Biochemist: What surface of the target does the nanobody cover? The target is a bacterial carboxypeptidase regulatory-like domain-containing protein, and these are the starting sequences.

Target: MRNVVFAIAILILAACSPNTPTPANSGIEGQVFIGPMCPVVREGEECPDEPYQAALTVNSLTGERIVQVQTDEEGRFRIPLPPGEYILHPESPNRLPFAGDQTVTVVEGSFTQVTVNYDSGIR

Nanobody: QVQLVESGGGLVQAGGSLRLSCAASGFTIENNNMYWYRQAPGKEREWVAAILSGGSYTEYADSVKGRFTISRDNAKNTVYLQMNSLKPEDTAVYYCYVTRRTFYWGQGTQVTVSA

This is the structural model for those sequences.
């Protein structure tokens, strides 16, 4: 269903081998991080963000839920989607940690790279 | 290359106002959490305000709540700190800060509030 883009690409007969679905070759992928990880940072000190395992929801621009995924333990994700515009919604069950929505454009033949940055609430 | 450049500091009398700017390059502020910190002489750098990615969610340290407002202009890739009702205790170097896999600081802008 996703790769058919039925509302647009009804003429599947010319594009595909008989009855074999074409694998998805577009979507959103990337990694989720959380930071800041230190409440006080002196000049020259390092306190990098950490990978963060999260749930991400993809919505249409009109708010319809399309798919939800869980990242791996390193915060990595790969979401096959047909070309179009989407809202990537990082789930925040509490007020913190928090990450805001991103509007993402998916073009045919590629995965749009997205970094999601959660605020840890550490001050 | 990520770069943050603060401006807008200066000398102001107590009760006055200043607006700080943080011009960002090398990344898009809209998709990142942005912060202001400050460091008074002899003290550690302390958090002042946050503006989170994706929306207008903001948070402030208790010492500045109600007096300072963080905001952003995504078209200019710039974060602001509006500082009202300034007190001598607000005297510090103010730093813009972003964390993106690692952290980046601006060079800072001096704010001096005279009694």
């Amino acid at each position: 269903m996703r790769n058919v883009v039925f509302a647009i690409a009804i003429l599947i007969l010319a594009a595909c081998s008989p009855n074999t679905p074409t694998p998805a070759n577009s979507g959103i992928e990337g990694q989720v991080f959380i930071g800041p990880m230190c409440p006080v940072v002196r000049e020259g000190e390092e306190c990098p963000d950490e990978p963060y395992q999260a749930a991400l929801t993809v919505n249409s621009l009109t708010g319809e839920r399309i798919v939800q995924v869980q990242t791996d333990e390193e915060g990595r994700f790969r979401i096959p989607l047909p070309p179009g515009e989407y809202i990537l919604h990082p789930e925040s069950p509490n007020r913190l940690p928090f990450a805001g929505d991103q509007t993402v454009t998916v073009v045919e033949g590629s995965f749009t790279q997205v970094t999601v940055n959660y605020d840890s609430g550490i001050r | 290359q990520v770069q943050l450049v603060e401006s807008g500091g200066g000398l102001v009398q107590a009760g006055g106002s200043l607006r700080l700017s943080c011009a960002a390059s090398g990344f898009t502020i809209e998709n990142n959490n942005m912060y202001w910190y400050r460091q008074a002489p002899g003290k550690e750098r302390e958090w002042v305000a946050a503006i989170l990615s994706g929306g207008s969610y903001t948070e402030y340290a208790d010492s500045v709540k109600g007096r300072f407002t963080i905001s952003r202009d995504n078209a200019k890739n710039t974060v602001y700190l509006q500082m009202n009702s300034l007190k001598p205790e607000d005297t510090a170097v103010y730093y813009c800060y972003v964390t993106r896999r690692t952290f980046y600081w601006g060079q800072g802008t001096q704010v001096t509030v005279s009694a």

Structural biologist: It covers several strands and their neighbouring loops, including an acidic stretch from E43 to D49, exposed P36 and F98, and the charged D119 and R123. Nanobody numbering is simply sequential. The structures and binding effects here all come from a model, with nothing measured.

Biochemist: Take the nanobody mutant N33→M/Y97→R first.

Structural biologist: N33 in CDR1 hydrogen-bonds to the target's N117 backbone, and Y97 in CDR3 rests on its P36. Predicted binding is weaker. Methionine lies against the target's Y118 and D119, while arginine still reaches P36. Losing the hydrogen bond or the aromatic ring could explain it.

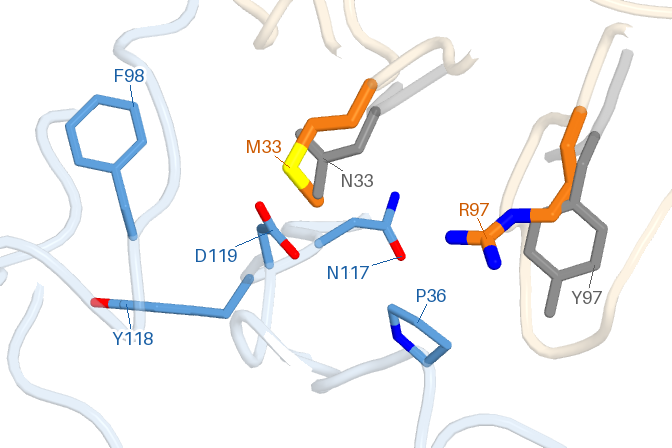
N33→M/Y97→R near target P36, N117, Y118 and D119, with old side chains gray, new ones orange and target residues blue. The close-ups each come from a single predicted structure, whose polar contacts are dashed; some don't hold up in repeat predictions, and the text doesn't count them.

Biochemist: What about S53→I in CDR2?

Structural biologist: S53 hydrogen-bonds to the target's G100 backbone through both its hydroxyl and its main chain. The predicted effect is negative. Isoleucine merely leans on G100, suggesting that this exposed backbone prefers a small polar partner.

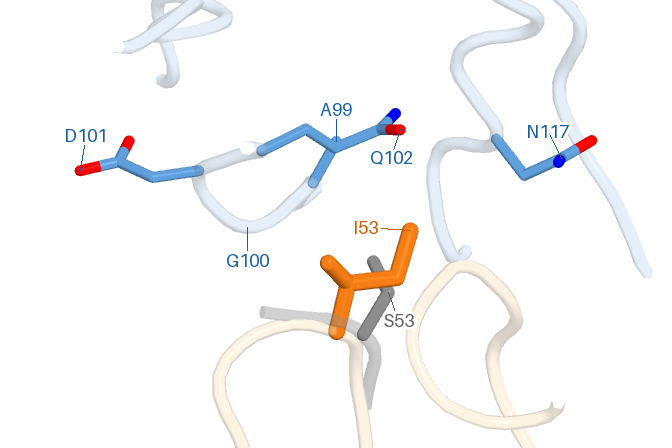
S53→I beside target G100, D101 and N117.

Biochemist: And its neighbours, L52→P/G54→R?

Structural biologist: L52 sits against the target's F98 and D119, while G54 grazes G100 and D101. The pair is predicted to diminish binding. Proline keeps only F98; arginine bonds to the D101 backbone and meets Q102. Either replacement might strain the loop.

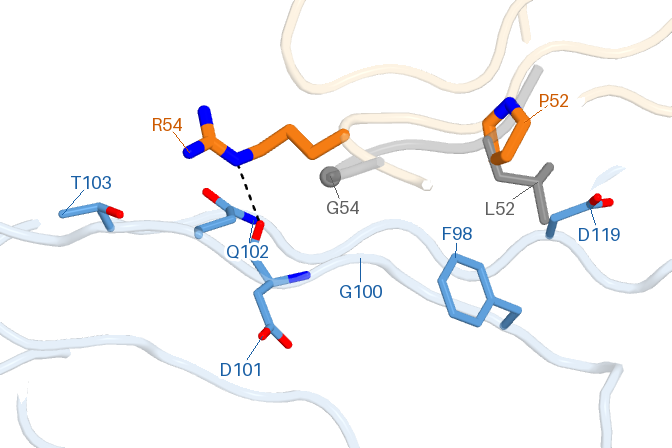
L52→P/G54→R with target F98, D101, Q102 and D119.

Biochemist: What does R100→Y do in CDR3?

Structural biologist: R100 only brushes the target's D49. Predicted affinity is essentially unchanged, so the starting design remains the template for further replacements. Tyrosine touches the target's T115 and its backbone bonds to D49, but binder Y35 leaves target P36, perhaps offsetting that.

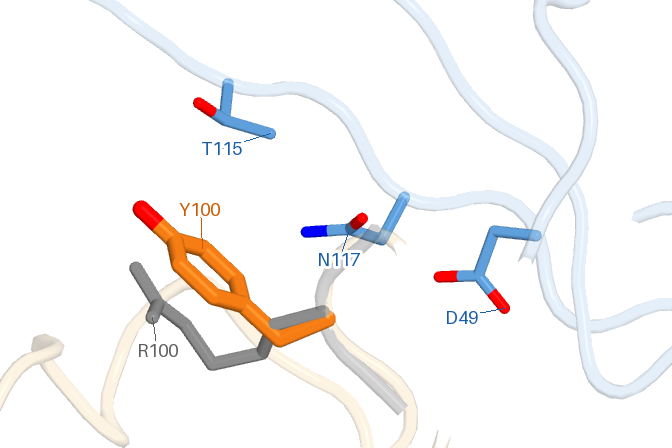
R100→Y near target D49 and T115.

Biochemist: How about Y57→L?

Structural biologist: This CDR2 tyrosine lies against the target's R95. Predicted binding is stronger, and the mutant becomes the template. Leucine contacts the target's F98 instead, probably joining binder L52 in a hydrophobic cluster around the ring.

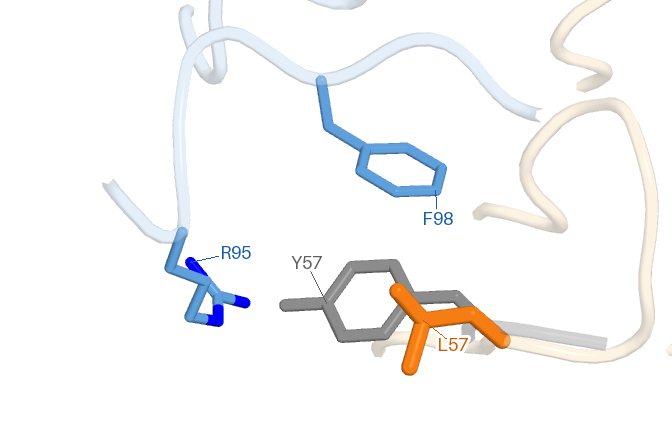
Y57→L with target R95 and F98.

Biochemist: What happens with N33→D/L52→Y?

Structural biologist: N33 has its bond to the target's N117 backbone, and L52 covers F98 and D119. Predicted affinity is much lower. The nanobody shifts, and aspartate makes only glancing contacts, though tyrosine keeps leucine's partners and bonds to D119. An acid near the target's D119 may be repelled, or the larger ring may crowd the site.

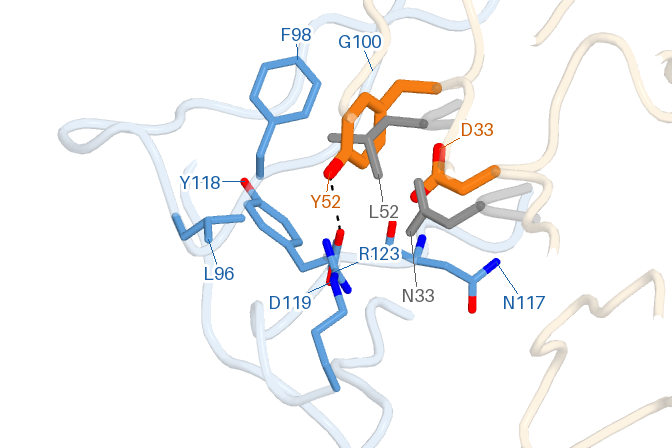
N33→D/L52→Y around target F98, N117 and D119.

Biochemist: And E59→W in CDR2?

Structural biologist: E59 forms a salt bridge with the target's R123 but also sits near the like-charged D119. The replacement is predicted to weaken binding sharply. Tryptophan rests on the target's L96, and binder N32 and S53 lose hydrogen bonds. The salt bridge apparently outweighs any repulsion.

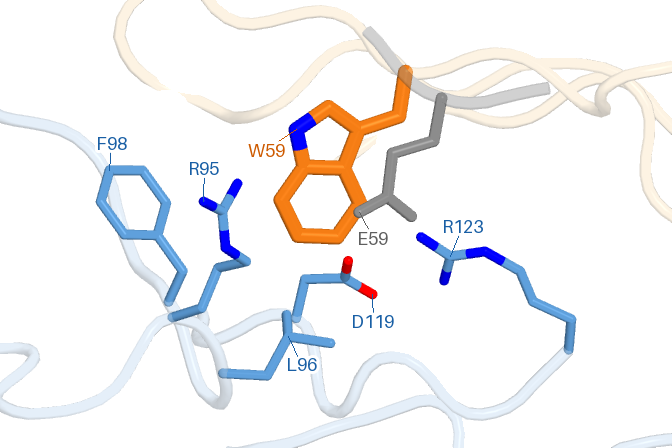
E59→W among target L96, D119 and R123.

Biochemist: Where does E30→I/T102→V act?

Structural biologist: At the margins: E30 in CDR1 has no lasting target contact, and T102 in CDR3 skims the target's P48 and D49. The predicted effect is positive, and both replacements enter the template. Neither new residue touches the target consistently, so contacts don't explain the gain.

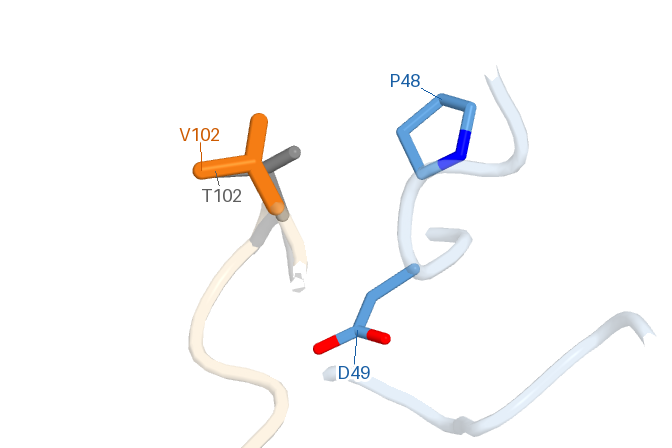
T102→V near target P48 and D49.

Biochemist: What about R101→P in CDR3?

Structural biologist: R101 lies on the target's F33, and its backbone bonds to D49. Predicted binding stays about level, and the template stands. Proline has no stable contact, but binder N31 and S53 gain bonds to the target's N117, which may compensate.

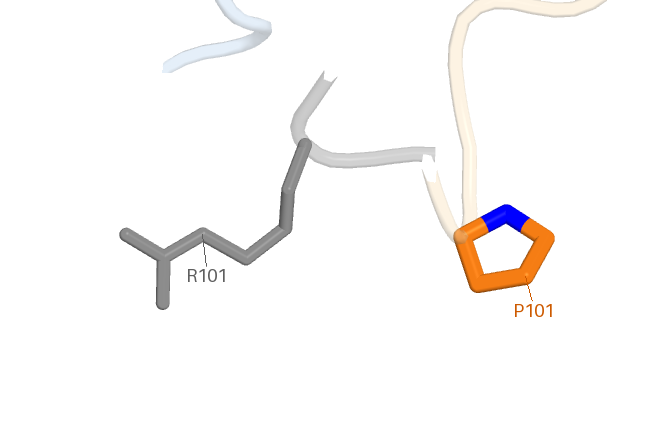
R101→P, with the old binder overlaid on the new pose and no target residue near enough to draw.

Biochemist: How does N31→M/Y35→H in CDR1 fare?

Structural biologist: N31 touches the target's Q102, and Y35 hydrogen-bonds to its D119. Predicted binding is far weaker. Methionine keeps Q102 and adds a backbone bond to N117, whereas the shorter histidine scarcely reaches D119. That lost bond is a plausible cause, though the pair doesn't isolate it.

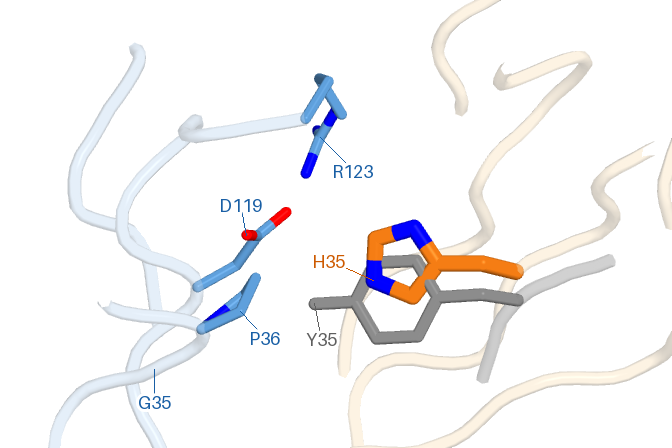
Y35→H with target D119 and R123.

Biochemist: And F103→Q in CDR3?

Structural biologist: F103 rests against the target's V41 and E46. The replacement is predicted to boost binding and joins the template. Glutamine hydrogen-bonds to the target's E45 backbone, so an amide may suit this acidic loop better than a hydrophobic ring.

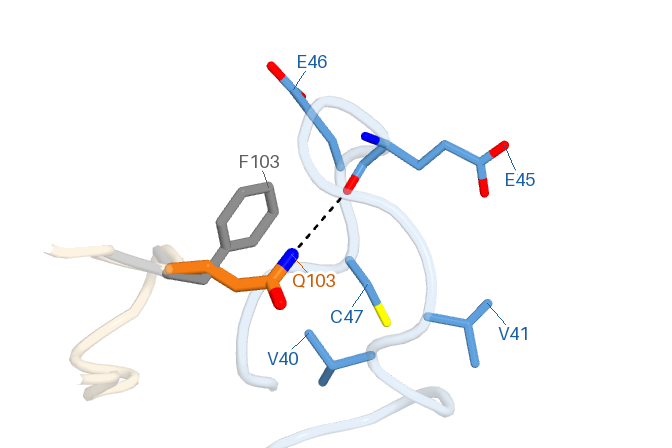
F103→Q beside target V41, E45 and E46.

Biochemist: What does G54→Y do?

Structural biologist: G54 makes only faint contact with the target's G100 and D101. The predicted effect is strongly negative. Tyrosine presses on the target's D101 and Q102, while binder N31 and Q103 lose hydrogen bonds. As perhaps with arginine, bulk here may disturb the fit, or the turn may need glycine's flexibility.

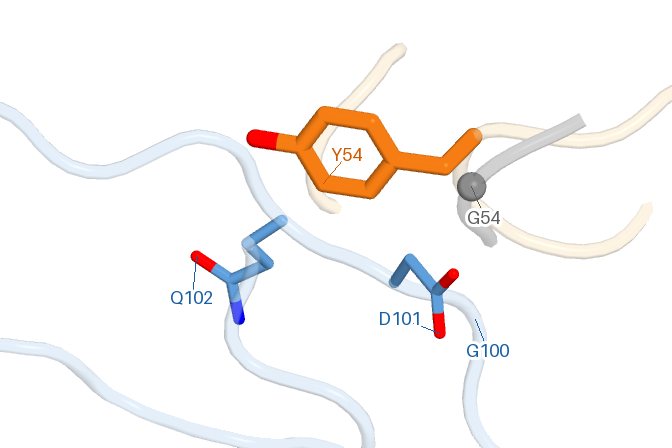
G54→Y against target G100, D101 and Q102.

Biochemist: What about L52→N/R101→Y?

Structural biologist: L52 contacts the target's F98 and D119, and R101 its F33 and D49. Predicted affinity is substantially lower. Tyrosine preserves arginine's contacts, while asparagine retains only F98. A polar residue in the hydrophobic cluster is a reasonable suspect, but neither replacement appears alone.

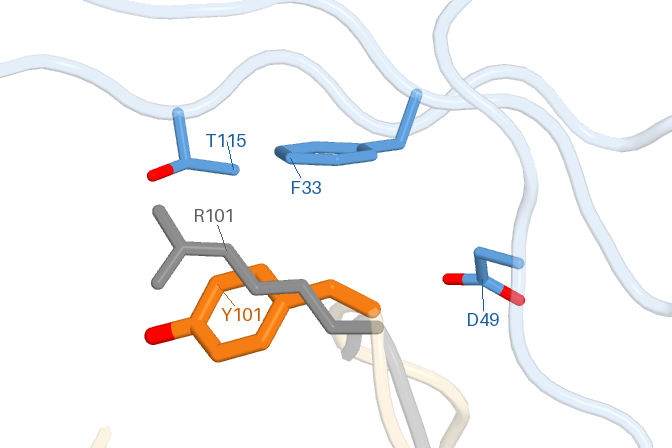
R101→Y with target F33 and D49.

Biochemist: And Y35→E?

Structural biologist: Y35 supplies the hydrogen bond to the target's D119. This mutant is predicted to diminish binding severely. Glutamate forms a salt bridge with the target's R123, but gives up the D119 bond and brings negative charge near that acid. Like histidine, it seems unable to match tyrosine's reach as a donor.

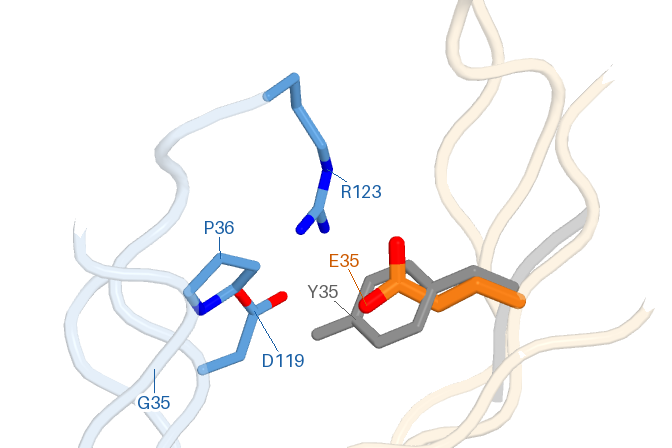
Y35→E near target D119 and R123.

Biochemist: How about T99→S in CDR3?

Structural biologist: T99 nestles against the target's G35, P36 and D49, and hydrogen-bonds to D49. Predicted binding is weaker. Serine keeps the bond but loses the packing, which suggests that threonine's methyl group fills useful space.

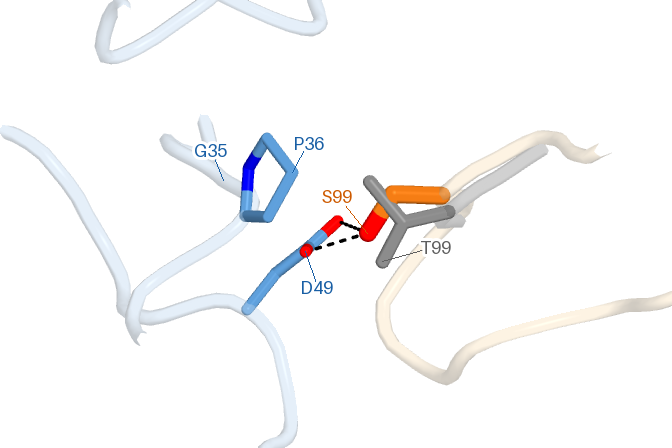
T99→S with target G35, P36 and D49.

Biochemist: And R101→Q?

Structural biologist: R101 again has the target's F33 and D49 as partners. The predicted effect is neutral, leaving the template as it is. Glutamine keeps the same contacts. The bonds to D49 use the binder's backbone, so arginine's charge appears dispensable.

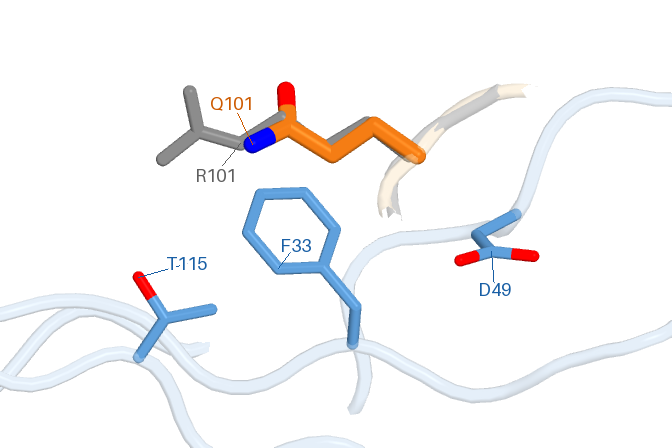
R101→Q beside target F33 and D49.

Biochemist: Which design comes out best overall?

Structural biologist: The one carrying E30→I/Y57→L/T102→V/F103→Q. Its predicted binding is much stronger than the starting nanobody's, and its modelled interface is confident.

Final nanobody: QVQLVESGGGLVQAGGSLRLSCAASGFTIINNNMYWYRQAPGKEREWVAAILSGGSLTEYADSVKGRFTISRDNAKNTVYLQMNSLKPEDTAVYYCYVTRRVQYWGQGTQVTVSA

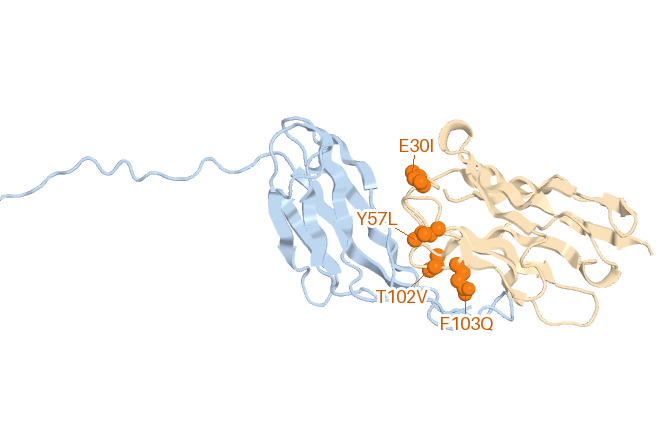
The final complex, with the target pale blue, the binder pale orange and side chains that differ from the start as orange spheres.

Biochemist: So what does this target want from a binder?

Structural biologist: The predictions favor tyrosine at binder position 35 to bond with the target's D119, and glutamate at 59 to pair with its R123 and, in the final model, R95. They favor leucine at 57 against target F98, serine at 53 against the G100 backbone, and glycine at 54. In CDR3, threonine at 99 fits the target's G35, P36 and D49, and glutamine at 103 suits the E45 backbone.

Binder N33, L52 and Y97 look worth keeping, and I30 with V102 is favored as a pair, though all these change only in combination. Positions 100 and 101 tolerate some variety. The predictions argue against bulk at 53 or 54, trimming the side chain at 99, and trading the polar contacts at 35 or 59 for new ones nearby.